Biochemist: A tyrosine on a loop stands out in an otherwise helical site. The target is the bacterial AMP-binding enzyme C-terminal domain-containing protein, perhaps just one domain of it: MIIRGGENVYCVEVENALFTHPEVTDAAVVGIPDRILGEEVGAVIQVRSQATLSEEALRHYLSERLAAFKVPCRIEMLREPLPRNANGKILKAELKLRFIAADTPSR

The starting minibinder is: SLSLAERVELFVRGLMEALGFNEEERARVEKYIKRFKQLMADAEDEELREHIIAQHLQMVAEVAREHLRRLAQ

Structure prediction before any mutation:
Amino acid sequence: MIIRGGENVYCVEVENALFTHPEVTDAAVVGIPDRILGEEVGAVIQVRSQATLSEEALRHYLSERLAAFKVPCRIEMLREPLPRNANGKILKAELKLRFIAADTPSR
Amino acid sequence: SLSLAERVELFVRGLMEALGFNEEERARVEKYIKRFKQLMADAEDEELREHIIAQHLQMVAEVAREHLRRLAQ
């Protein structure tokens, strides 16, 4: 569960909305640290290899299905499998680090 | 005896059969069942399991509503 500006966001709710999209083959939702909100919503999504789905089109799709505060503000789309351990569980800590690393200013 | 996840799966499969979902609708629900089983296997507390079940049933209900709308046309 992500707490964003005092609002609860269940990762599974956002992930399931993503899974209803025909071009999405896998999805993982994580909380990303944010100075103002506490956390913001990030999604890492595997799309099928021939997909033409844009980030903007996906946000629109989600906005029709989720309350605005639940729509991921950060989306990363991959054609490669999401990282999983030997038991098939998604390594969400690694995904969270992808977003955190992207936020680090170059100095 | 069946686990809670197995009971939910059987309910959903029975619903598909009773309502006569077409091939495309069945493929969508099969994708949802696969994900549901993975989430239930990974869930570590009862509150999360209840939320997973509720979300799963809501996703299936949406397919059922679309099915019924199609038949009404």

Structural biologist: That is the target's Tyr10, and the binder meets the site with its second and third helices. Every structure and outcome here is computed, with no binder made or measured.

Biochemist: The first trial swaps binder leucine 39 to methionine. In helix 2, Leu39 rests on target Val12. Is predicted binding better, worse or the same?

Structural biologist: Worse, and no reliable pose emerges. A longer, purely nonpolar side chain may fit poorly here.

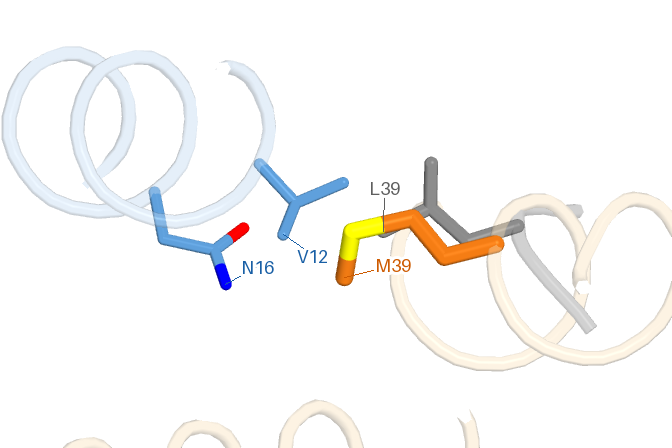
Leucine 39 to methionine near Val12 and Asn16, with the old side chain gray, the new orange and target residues blue. Each close-up shows one of several predicted models, with close polar atoms joined by dashes; the description keeps to bonds found in a majority of the models.

Biochemist: Tyr32, also in helix 2, lies against target Thr20. Is tyrosine 32 to methionine good or bad for modelled binding?

Structural biologist: Bad. The pose becomes uncertain, perhaps because a flexible chain cannot replace a broad ring.

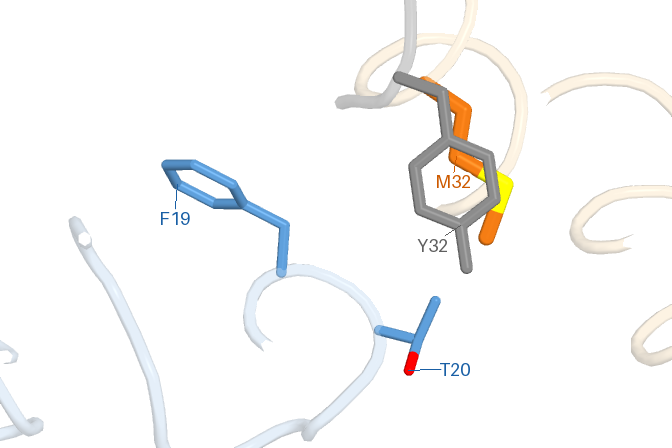
Tyrosine 32 to methionine, with target Phe19 and Thr20.

Biochemist: In helix 3, Met59 touches target Asn16. Which way does methionine 59 to isoleucine move predicted binding?

Structural biologist: It stays about level. Isoleucine leans on target Thr20 instead, while binder Lys31 leaves target Phe19 and binder Gln55 gains hydrogen bonds. Another sizeable hydrophobic residue apparently serves.

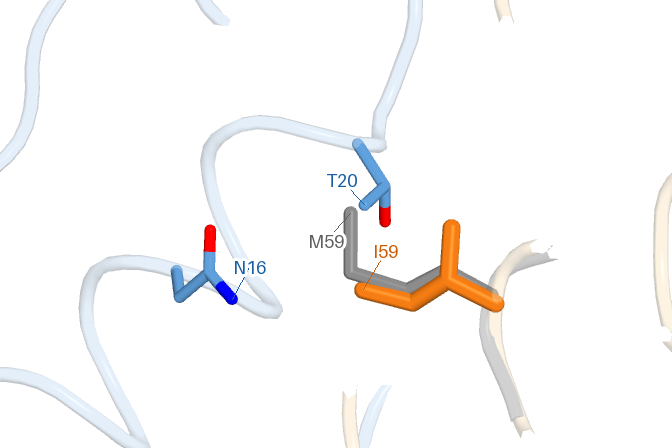
Methionine 59 to isoleucine by target Asn16 and Thr20, with the old binder laid onto the new pose.

Biochemist: Back at the ring against target Thr20, is tyrosine 32 to proline a predicted improvement?

Structural biologist: No, a step backward, with no dependable pose. Proline removes the aromatic surface and probably strains the helix too.

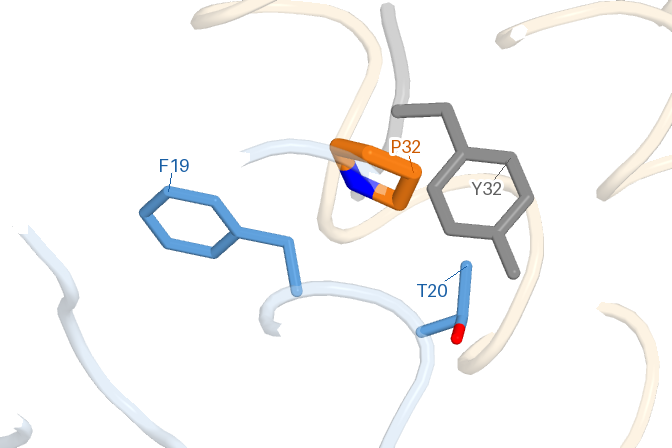
Tyrosine 32 to proline, with target Phe19 and Thr20.

Biochemist: At that same contact, is tyrosine 32 to serine expected to bind more tightly or more loosely?

Structural biologist: More loosely, and its placement is unresolved. A hydroxyl without the ring seems insufficient.

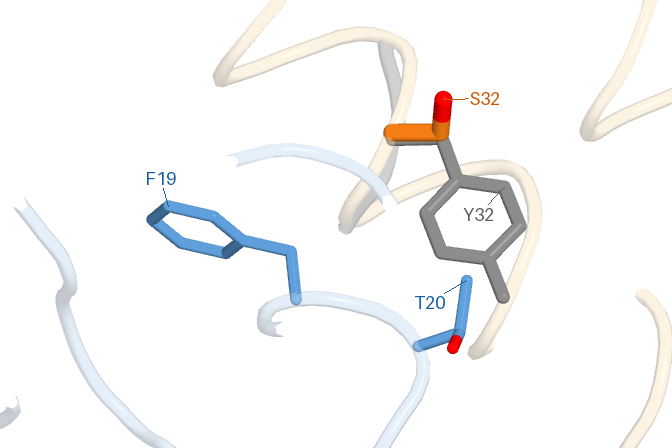
Tyrosine 32 to serine, laid onto the earlier pose by target Phe19 and Thr20.

Biochemist: Arg35 in helix 2 forms a salt bridge with target Glu15, hydrogen-bonds to Asn16 and lies against Phe19. Is arginine 35 to alanine predicted to be better, worse or the same?

Structural biologist: Worse, without a trustworthy pose. Alanine presumably lacks the reach and polar tip those contacts require.

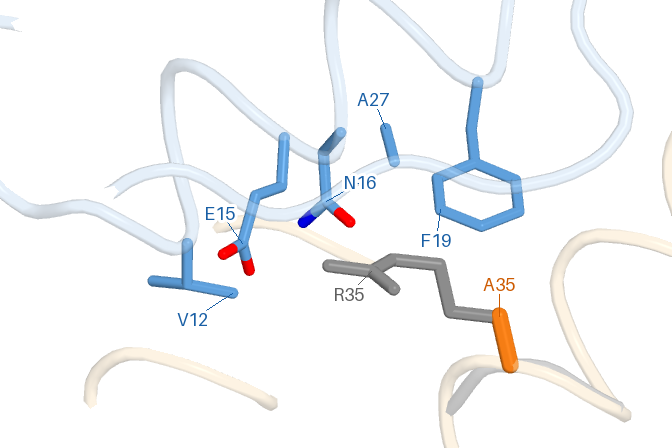
Arginine 35 to alanine, laid onto the earlier pose near target Glu15, Asn16 and Phe19.

Biochemist: Asp42 in helix 2 only grazes target Lys89. Is aspartate 42 to tyrosine good or bad for computed binding?

Structural biologist: Neither. Tyrosine hydrogen-bonds to the backbone of target Asn87, but this peripheral contact seems to add little.

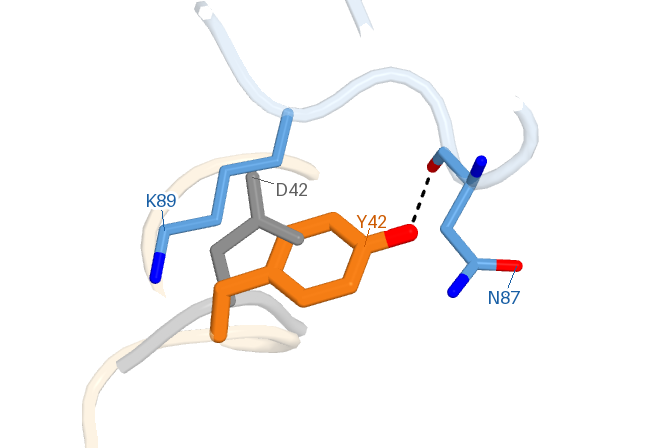
Aspartate 42 to tyrosine, with target Asn87 and Lys89.

Biochemist: Glu47 in helix 3 just brushes target Tyr10. Where does glutamate 47 to asparagine send predicted binding?

Structural biologist: Nowhere much. The charge may be dispensable, though the pose is too uncertain to interpret.

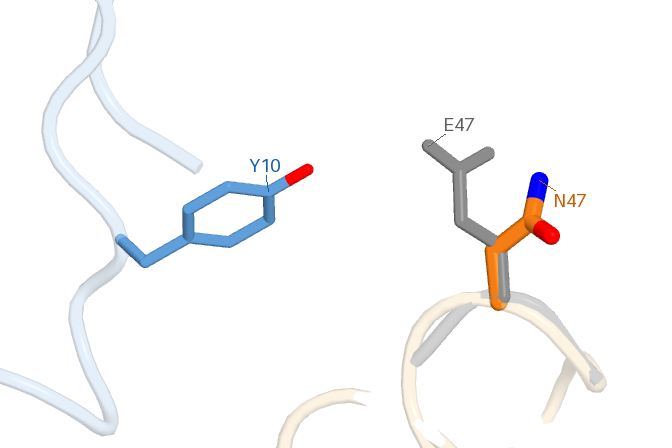
Glutamate 47 to asparagine, with target Tyr10.

Biochemist: Does tyrosine 32 to histidine, at the target Thr20 contact, improve modelled binding?

Structural biologist: No, it falls back, again with no settled pose. Even a smaller aromatic fails to substitute, suggesting that tyrosine's size and shape matter.

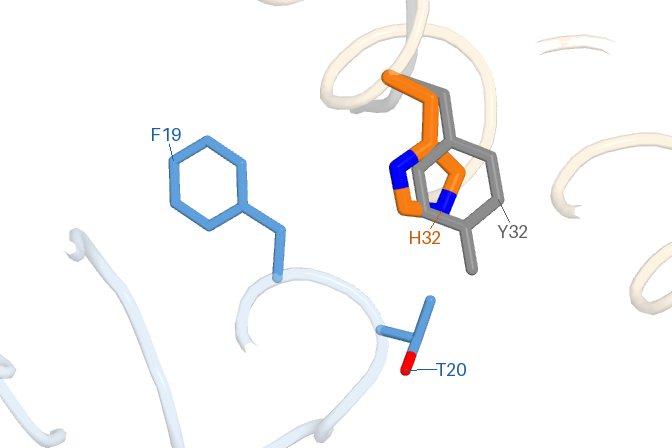
Tyrosine 32 to histidine, with target Phe19 and Thr20.

Biochemist: Returning to the leucine on target Val12, is leucine 39 to glutamine expected to bind more tightly or more loosely?

Structural biologist: More tightly, and it becomes the current lead. Glutamine keeps Val12 and adds a hydrogen bond to target Asn16, which methionine's similar length could not supply. That may explain the gain, though other contacts shift. Binder Gln55 also bonds to Asn16, binder Leu48 meets target Tyr10, and binder Arg35 loses its salt bridge.

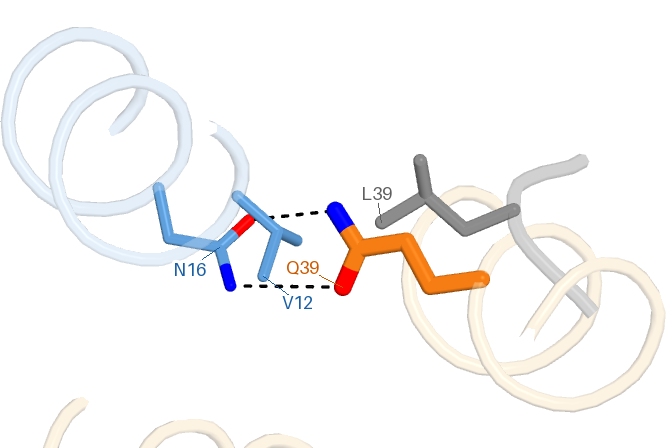
Leucine 39 to glutamine, with target Val12 and Asn16.

Biochemist: Met59 now touches target Asn16 and Thr20. Is methionine 59 to serine predicted to be better than the current lead, worse or the same?

Structural biologist: Far worse, with no convincing pose. Since isoleucine is tolerated, the likely problem is lost nonpolar bulk.

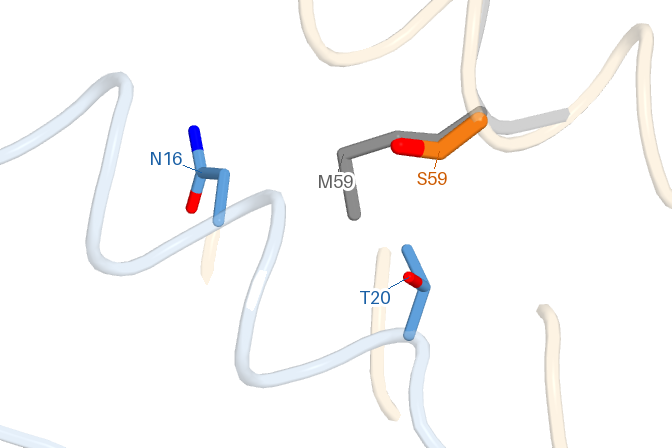
Methionine 59 to serine, laid onto the earlier pose by target Asn16 and Thr20.

Biochemist: His51 in helix 3 sits against target Tyr10. Is histidine 51 to valine good or bad for predicted binding?

Structural biologist: Good, so it joins Gln39 in the current lead. Valine touches target Tyr10 and Glu13, and binder Asp45 and Glu47 now hydrogen-bond to Tyr10, although binder Tyr32 slips off target Thr20. A compact side chain may let the loop tyrosine nestle closer.

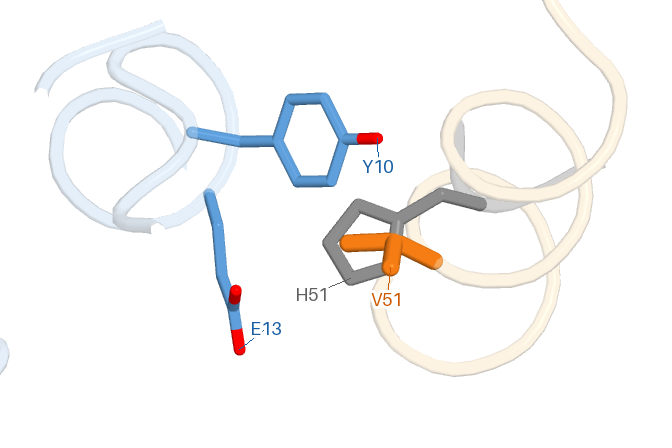
Histidine 51 to valine, with target Tyr10 and Glu13.

Biochemist: Leu48 in helix 3 also rests on target Tyr10. Which way does leucine 48 to glutamate shift modelled binding?

Structural biologist: Downward. Glutamate still touches the ring, but a charge probably suits it less than leucine does. Binder Arg35 gains a salt bridge to target Asp26, while binder Glu62 loses one to target Arg65 and binder Asp45 releases Tyr10.

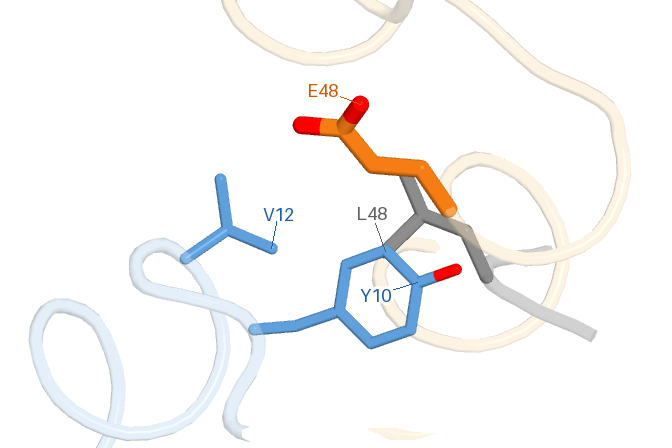
Leucine 48 to glutamate, with target Tyr10 and Val12.

Biochemist: Leu71, late in helix 3, makes no lasting target contact. Is leucine 71 to valine a predicted improvement?

Structural biologist: No, it is on par. Binder Tyr32 regains target Thr20, but valine itself stays clear of the target, which likely explains the indifference.

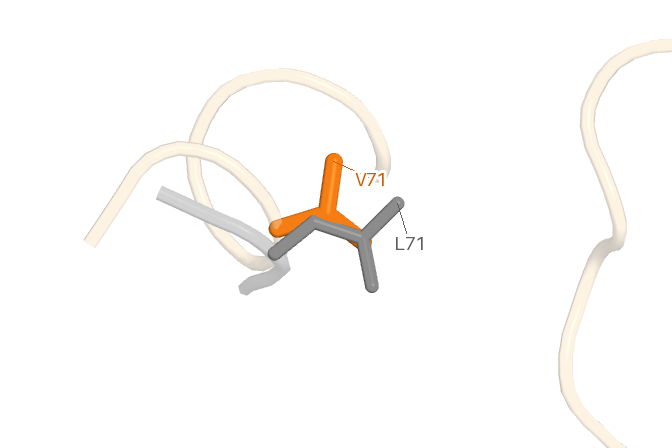
Leucine 71 to valine, with no target residue close enough to draw.

Biochemist: Glu47 now lies against target Tyr10 and hydrogen-bonds to it. Is glutamate 47 to methionine expected to bind more tightly or more loosely?

Structural biologist: Neither; about as well. Methionine keeps the packing without the bond, so this position seems permissive, as asparagine also suggests.

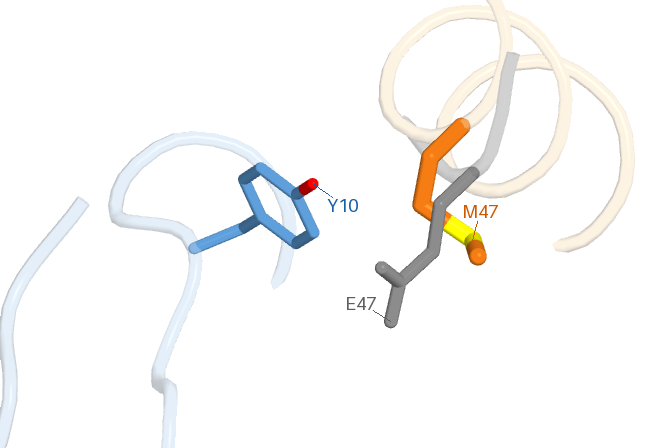
Glutamate 47 to methionine, with target Tyr10.

Biochemist: Gln39 touches target Val12 and bonds to Asn16. Is glutamine 39 to histidine better, worse or the same in prediction?

Structural biologist: Far worse. Histidine keeps both interactions, so the contacts don't explain it. Perhaps a rigid ring fits less comfortably than a flexible amide.

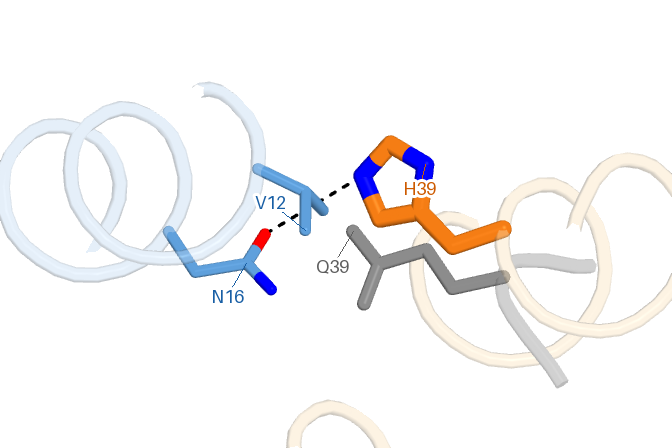
Glutamine 39 to histidine, with target Val12 and Asn16.

Biochemist: Gln55 in helix 3 presses on target Glu13 and Asn16, hydrogen-bonding to Asn16 and the Glu13 backbone. Is glutamine 55 to threonine good or bad for predicted binding?

Structural biologist: Very good, by a large margin, making it the current lead. Threonine keeps the Glu13 packing and Asn16 bond but gives up the backbone bond. Binder Tyr32 returns to target Thr20, while binder Asp45 leaves target Tyr10 and binder Val51 leaves Glu13. Contacts alone don't account for the gain; a shorter side chain may seat the helix better.

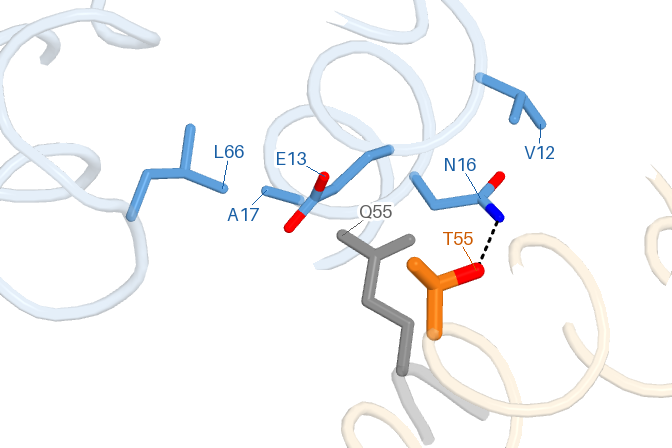
Glutamine 55 to threonine, with target Val12, Glu13 and Asn16.

Biochemist: Which design is best overall?

Structural biologist: The one carrying Gln39, Val51 and Thr55. It has a confidently modelled interface and is predicted to bind far better than the start: SLSLAERVELFVRGLMEALGFNEEERARVEKYIKRFKQQMADAEDEELREVIIATHLQMVAEVAREHLRRLAQ

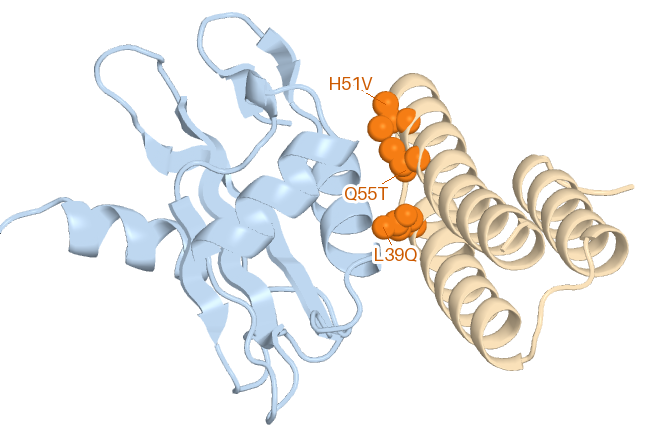
The final complex, with the target pale blue, the binder pale orange and the changed side chains as orange spheres.

Biochemist: What does this target want from a binder?

Structural biologist: The predictions favor surrounding target Asn16 with hydrogen bonds from binder Arg35, Gln39 and Thr55, backed by a sizeable hydrophobic residue at 59. Target Phe19 and Thr20 suit the full ring of binder Tyr32, with Lys31 and Arg35 also covering Phe19. Target Tyr10 favors nonpolar Leu48 and compact Val51. Binder Gln39 and Ile52 cover target Val12, and binder Glu62 pairs with target Arg65. Positions 42, 47 and 71 look forgiving.

The predictions argue against replacing Tyr32, shrinking 35 to alanine or 59 to serine, placing glutamate at 48, and using methionine or histidine at 39. They favor side chains that fit over simply adding hydrogen bonds.